How does a small helical protein hold a surface that is greasy in one spot and charged in the next? The site on this target, a DUF488 family protein from Pseudomonadota, poses that problem. Oily side chains form a patch that water-loving groups should suit badly, while acids and bases around it invite partners of opposite charge. A binder has to satisfy both without crowding the places where the two backbones meet. Every structure and every verdict below is computed; nobody has measured any binding.

The target sequence: MPREPLIGTFRIGDPGRESDGLRIAATRRPPRGVAKERWTKDGWFDVWLPVIAPSTELLAAHRRLLGEDATWRRFARAYRAEMEKLEPRQTIAFLAHLGQRMRISVGCYCEDEAHCHRSLLRRAIEQRIPGA

The starting binder, a 78-residue minibinder: DDDDDDDDDDEESSANNEYYRAMLKILKNLKDGGASKRKIKAVAELAMDYLREEGGASPEYYQEAINTFEDIIDDMES

Two binder helices make the contact. On helix 1, I26 and L30 meet the target's L22, V47, L49 and F94, while K25 pairs with the target's E87. On helix 2, V43 and L46 cover the target's L98 and M102, and K39 reaches the target's D46. Near the end of helix 1, the backbone of G33 hydrogen-bonds with the target's T40. Each round tests a mutation on the current lead, which at first is this starting design.

## Round 1: Y19D/L30Q

What happens when helix 1 of the binder takes two mutations at once, tyrosine to aspartate at 19 and leucine to glutamine at 30? The double mutant scores far below the starting design, which remains the current lead. Before the change, Y19 rests on the target's A93, and L30 on the target's L22, D46 and V47. Afterwards the prediction settles on no trustworthy docked arrangement. Swapping two largely greasy contacts for polar groups probably hurts, but this pair cannot show which mutation matters more.

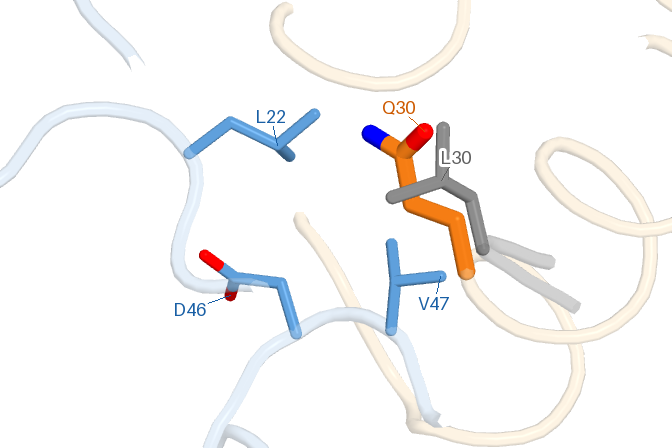
L30Q in close-up, with the old side chain in gray, the new one in orange and the target's L22, D46 and V47 in blue. The close-ups each come from a single predicted structure, whose polar contacts are dashed; some don't hold up in repeat predictions, and the text doesn't count them.

## Round 2: G33A

Near the end of helix 1, what does a single added methyl group do at position 33? Predicted affinity is essentially unchanged, so the starting design stays the current lead. The backbone hydrogen bonds between binder residue 33 and the target's T40 survive, and A33 also touches the target's W39. Alanine is probably small enough to fit here, though the extra contact brings no clear predicted benefit.

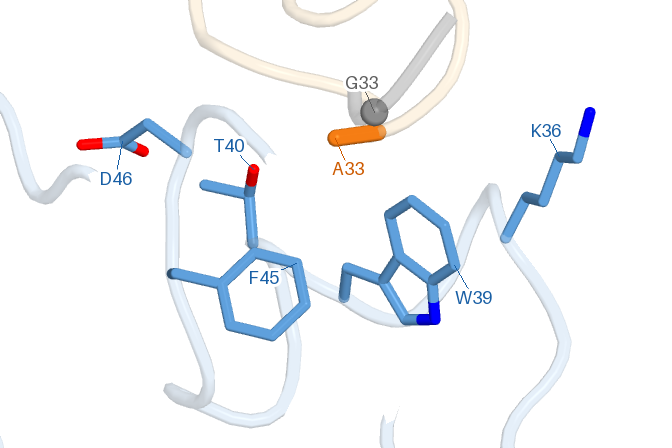
G33A beside the target's K36, W39, T40, F45 and D46.

## Round 3: K25E

Position 25 on helix 1 swaps a positive charge for a negative one; how much does the prediction care? Hardly at all: the mutant scores level with the current lead, which is kept. K25 forms a salt bridge with the target's E87. E25 cannot, since both are acids, and it only grazes the target's L49. The lost salt bridge therefore seems to carry little weight in the prediction.

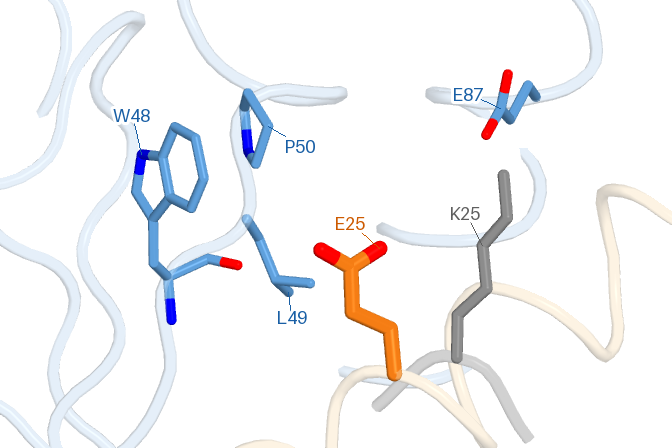
K25E with the target's W48, L49, P50 and E87.

## Round 4: L30H

If position 30 changes alone, from leucine to histidine, where does the design land? Far behind the current lead in the prediction, so L30 is kept. Leucine sits against the target's L22, D46 and V47, whereas the histidine version yields no dependable docked model. Histidine is more polar than leucine, which likely suits this greasy contact poorly. Here a single mutation at 30 is enough for a large predicted loss.

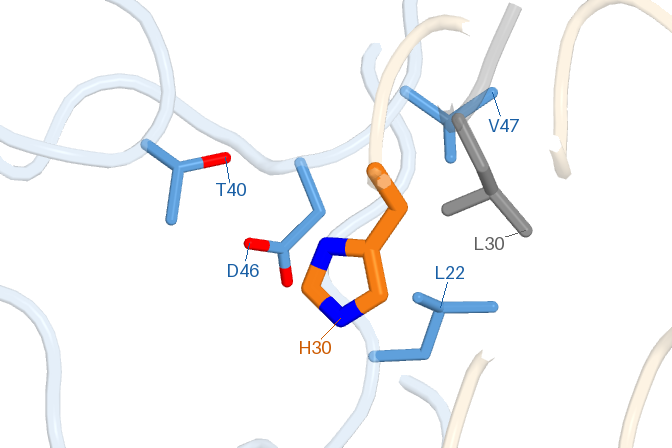
L30H and the target's L22, T40, D46 and V47.

## Round 5: E18N

What if E18, toward the start of helix 1, gives up its charge and becomes asparagine? The prediction sees no real difference, and the current lead stands. E18 lies against the target's L86 and Q90; the shorter N18 meets the same two residues only lightly. This edge of the interface probably contributes little to the predicted affinity.

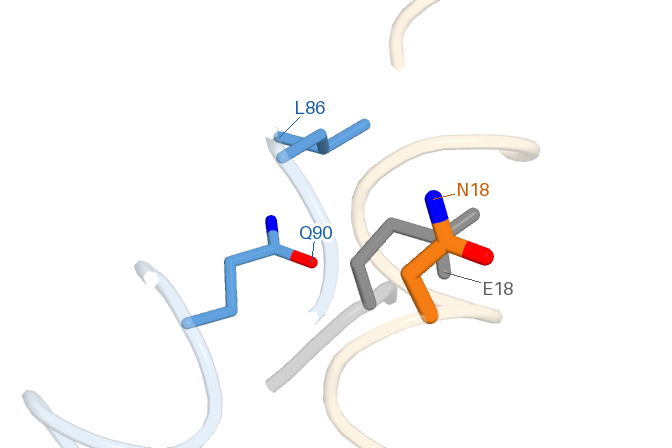
E18N next to the target's L86 and Q90.

## Round 6: L46E

Can helix 2 take a glutamate in place of the leucine at 46? The mutant is neither a better nor a poorer predicted binder, so the current lead does not change. L46 covers the target's L98, R101 and M102. E46 gives up M102 but keeps L98 and R101, adding a salt bridge with R101 and hydrogen bonds to the target's H97. The new polar contacts may offset the lost greasy one, as an acid suits a neighboring arginine.

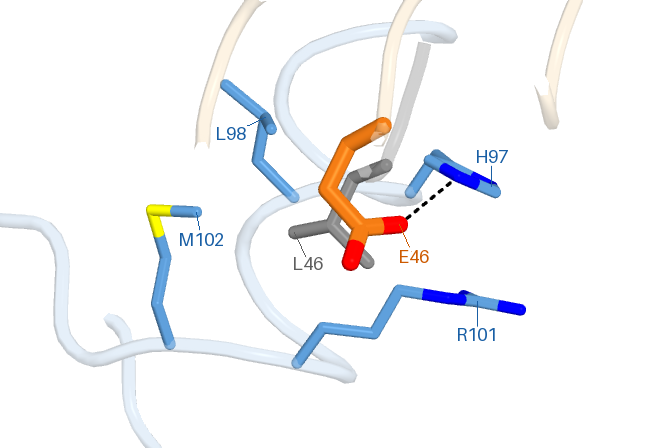
L46E among the target's H97, L98, R101 and M102.

## Round 7: G33V

Position 33 comes up again, this time with valine: what does a bulkier, branched side chain do? It brings a plain predicted loss, and G33 stays in the current lead. V33 touches the target's K36 and W39, but the backbone hydrogen bonds with the target's T40 disappear. New contacts appear elsewhere on helix 1, from A15, Y19 and A22, without making up the difference. Valine's size is a likely reason, since the smaller alanine keeps those bonds.

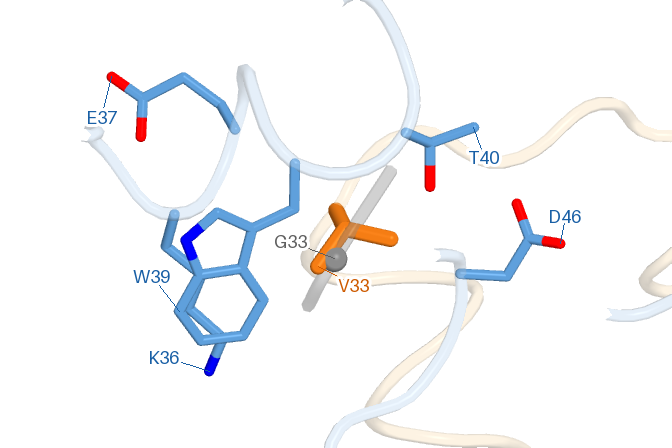
G33V with the target's K36, E37, W39, T40 and D46.

## Round 8: D32S

One residue earlier, does it matter if aspartate 32 becomes serine? Not noticeably: predicted affinity holds steady, and the current lead carries on with D32. The aspartate has only faint contact with the target's K36 and E37. In the mutant, the backbone of S32 hydrogen-bonds with the backbone of E37. That bond does not register as a predicted gain, and the contacts do not say why.

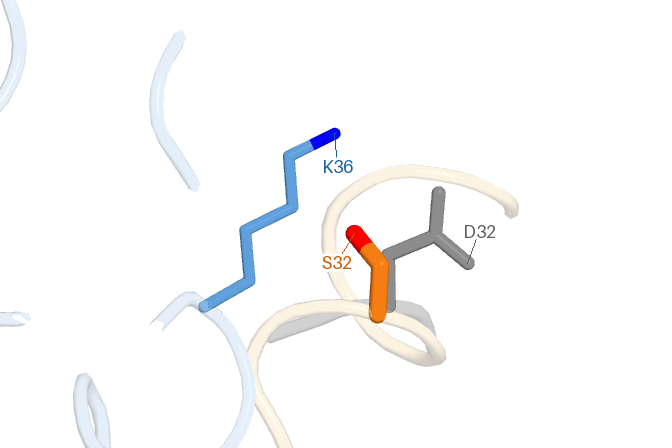
D32S and the target's K36.

## Round 9: G33E

What becomes of position 33 when it receives a long, charged glutamate? The design drops far below the current lead, which keeps G33. The glycine's backbone bonds with the target's T40 belong to a well-defined model; with E33, the prediction offers no model worth reading for contacts. An acid might be expected to like the target's nearby K36, but size again looks like the likelier problem.

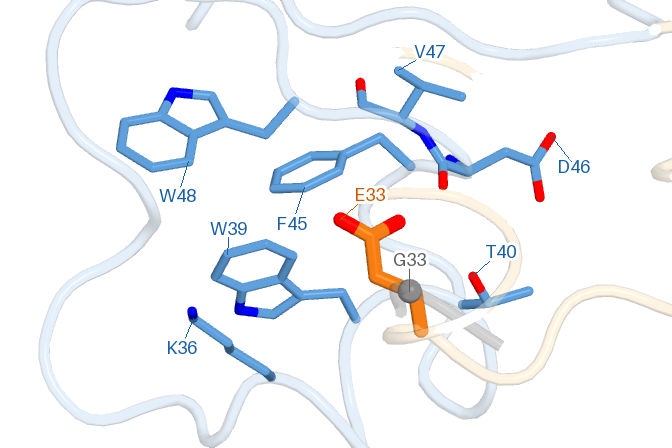
G33E near the target's K36, W39, T40, F45, D46, V47 and W48.

## Round 10: L30D/V43K

Both helices now change together, leucine to aspartate at 30 and valine to lysine at 43; how does the pair fare? It is a much poorer predicted binder, and the current lead is untouched. L30 meets the target's L22, D46 and V47, while V43 meets F94, L98 and M102. Neither new residue has a reliably placed contact. Putting charges into two oily contacts probably explains the loss, though their separate shares stay unknown.

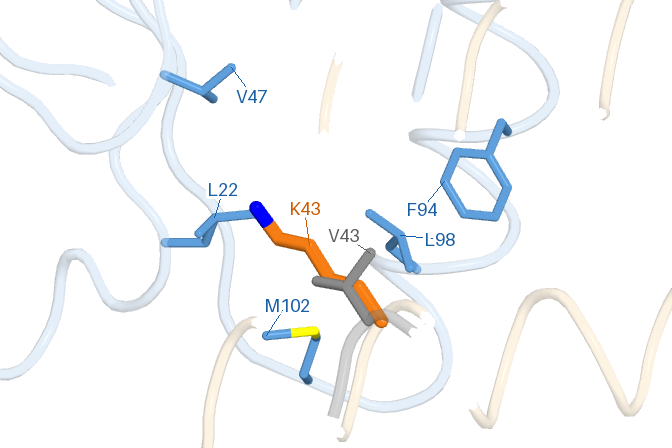
V43K, laid onto the earlier design's pose, with the target's L22, V47, F94, L98 and M102.

## Round 11: D32G

And if position 32 loses its side chain altogether, becoming glycine? The result is level with the current lead, which is retained. G32 makes the same slight contact with the target's K36 and E37 that D32 makes. With so little touching in either version, a flat outcome is unsurprising.

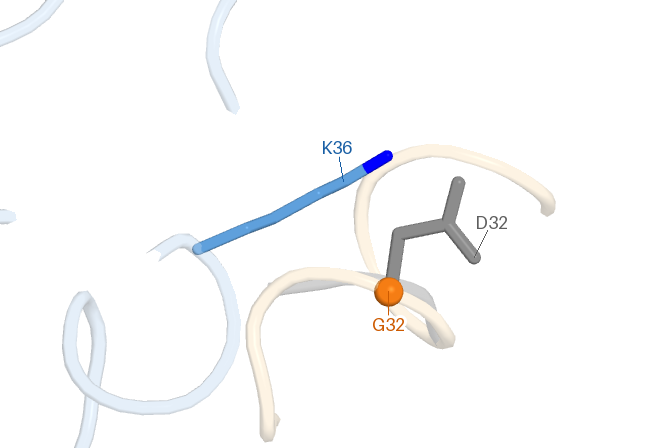
D32G beside the target's K36.

## Round 12: I26K

Midway along helix 1, how does lysine do in place of isoleucine 26? It comes out far behind in the prediction, so I26 remains in the current lead. The isoleucine nestles against the target's L49 and F94; the lysine version has no credible docked arrangement. A positive charge is probably a bad match for two greasy neighbors.

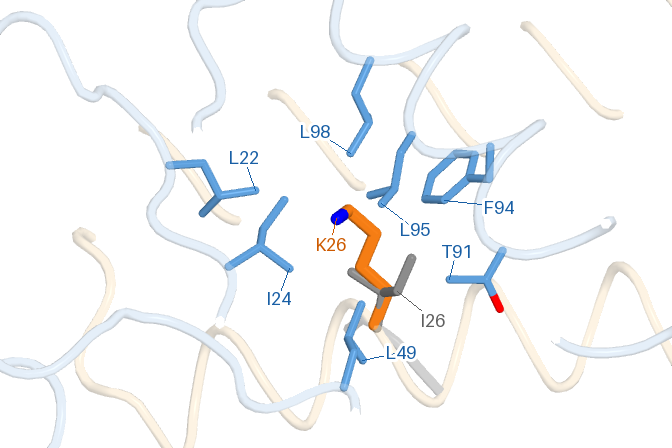
I26K, laid onto the earlier design's pose, with the target's L22, I24, L49, T91, F94, L95 and L98.

## Round 13: I26V/Y50F

What if position 26 stays greasy but shrinks to valine, while tyrosine 50 on helix 2 loses its hydroxyl and becomes phenylalanine? The pair scores above the current lead and replaces it, so both mutations are carried forward. V26 keeps the contacts with the target's L49 and F94. Y50 touches only the target's H97, while F50 reaches A93 and F94 as well. N29 loses its contact with the target's V47. The wider greasy contact at 50 may help, but the two mutations arrive together and neither can claim the gain.

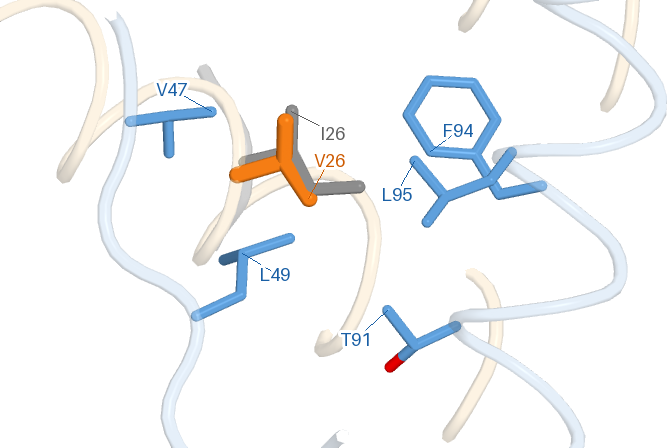
I26V and the target's V47, L49, T91, F94 and L95.

## Round 14: Y19H

With V26 and F50 in place, can histidine stand in for the tyrosine at 19? The prediction rates it about equal to the current lead, and Y19 stays. Both versions keep a backbone hydrogen bond to the target's Q90 and rest against that residue, but H19 gives up the contact with the target's A93. That small contact probably counts for little.

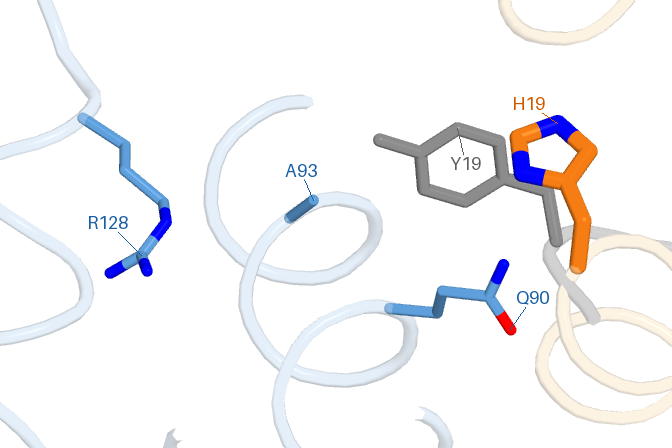
Y19H with the target's Q90, A93 and R128.

## Round 15: K39R

Does arginine serve as well as lysine at position 39 of helix 2, given that both are positive? Predicted affinity is about the same, and the current lead keeps K39. The contacts, however, change considerably. K39 pairs with the target's D46 and hydrogen-bonds to the backbone of the target's G21; R39 merely brushes the target's L22. The whole binder shifts: its R21 takes over the salt bridge with the target's E87 from K25, which now meets W48 and L49. Gains and losses may cancel, so equal charge does not guarantee equal contacts.

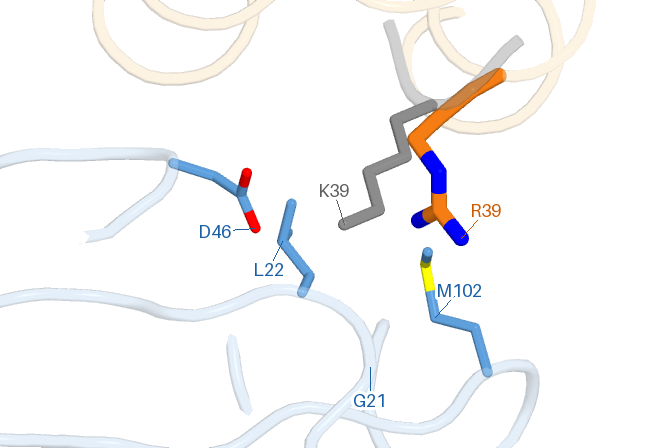
K39R near the target's G21, L22, D46 and M102.

## Round 16: L30M

Position 30 returns with methionine, longer than leucine and still greasy: where does this one fall? It comes out ahead in the prediction and becomes the current lead, so M30 joins V26 and F50. L30 in the previous lead touches the target's D46 and V47. M30 keeps V47 and trades the acidic D46 for the oily L22. A flexible, greasy side chain probably suits that pair well.

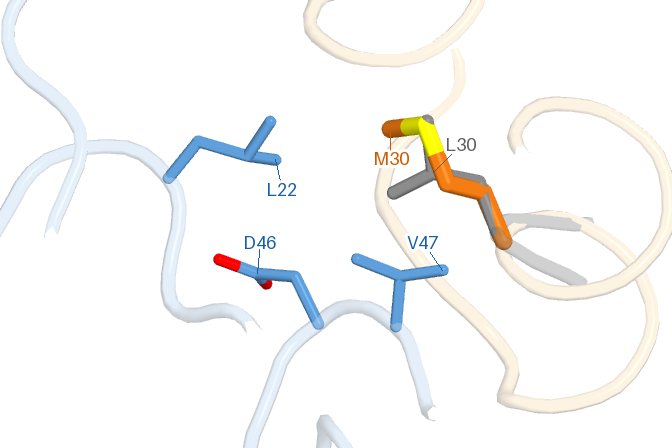
L30M with the target's L22, D46 and V47.

## Round 17: D49S

On helix 2, what does it cost to replace the acid at 49 with serine? Next to nothing in predicted affinity, and D49 remains in the current lead. The aspartate hydrogen-bonds to the target's H97 and forms a salt bridge with the target's R101. Uncharged S49 keeps the first and loses the second. As at position 25, one salt bridge seems to weigh little in the prediction.

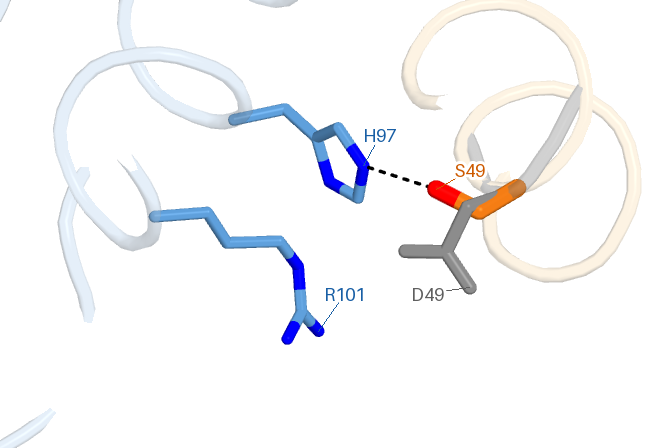
D49S and the target's H97 and R101.

## Round 18: G33A

The alanine mutation at 33 is now tried again, on a lead that carries V26, M30 and F50; is the answer the same as before? No: this time there is a predicted gain, and A33 enters the current lead. As in the earlier test, A33 touches the target's W39 and keeps the backbone bonds with T40. What differs is next door, where D32 now contacts the target's K36 and its backbone bonds with that of E37. These additions may help, but the contacts do not settle why the same mutation counts for more here.

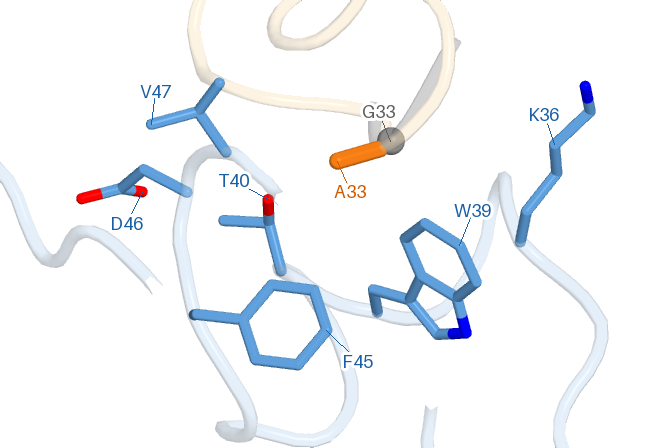
G33A on the later lead, with the target's K36, W39, T40, F45, D46 and V47.

## Round 19: E18S

Finally for helix 1, does serine at position 18 change anything? Its score matches that of the current lead, which therefore keeps E18. Glutamate and serine alike make only slight contact with the target's L86 and Q90, so there is little for the mutation to gain or lose.

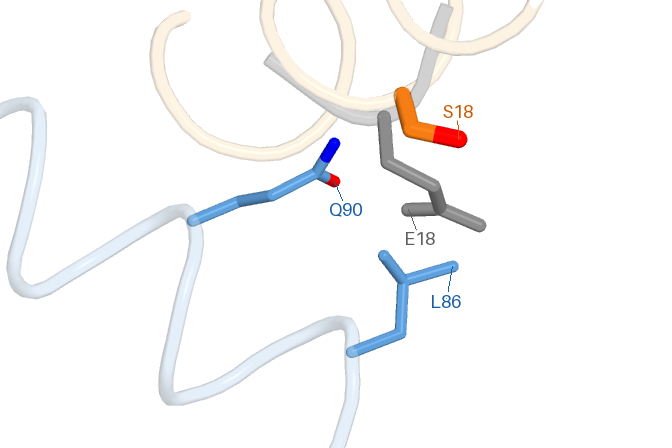
E18S beside the target's L86 and Q90.

## The design that comes through

The overall best is the lead from round 18, which carries I26V, L30M, G33A and Y50F. It has a large predicted gain over the starting design and a confidently modelled interface.

The final sequence: DDDDDDDDDDEESSANNEYYRAMLKVLKNMKDAGASKRKIKAVAELAMDFLREEGGASPEYYQEAINTFEDIIDDMES

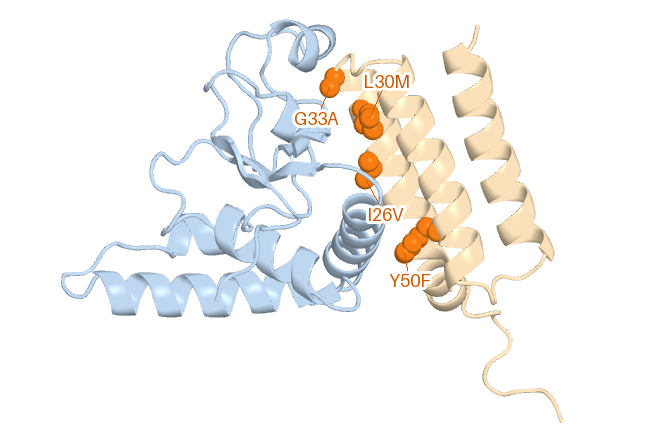
The whole final complex, with the target in pale blue, the binder in pale orange and the side chains that differ from the start as orange spheres.

## What this target wants from a binder

The predictions favor a greasy core on helix 1. Position 30 faces the target's L22 and V47 and calls for an oily side chain: methionine comes out ahead of leucine, and histidine alone brings a large predicted loss. Glutamine and aspartate fare as badly, though each is tested only alongside another mutation. Position 26, against the target's L49 and F94, also wants grease. Lysine fails there in the prediction, while valine is at least compatible with a gain.

Position 33 needs something small. Alanine keeps the backbone bonds with the target's T40 and is neutral or favorable depending on the rest of the design; valine and glutamate are both predicted to do harm.

On helix 2, phenylalanine at 50 meets the target's A93, F94 and H97, but its benefit is not separated from that of V26. Valine at 43 fits the target's F94, L98 and M102; lysine there is tested only with L30D, so its own effect is open. Position 46 accepts either leucine or glutamate, since oily L98 and M102 lie beside basic R101.

Charged partners fit around the rim: K25 with the target's E87, K39 with D46, and D49 with R101. Yet changing any one of them leaves the prediction about level, so they look helpful at most, not essential. Positions 18, 19 and 32 tolerate the single swaps tried. The predictions therefore favor securing the greasy contacts and the tight spot at 33 first, keeping polar or charged groups out of positions 26 and 30, and only then adjusting the rim.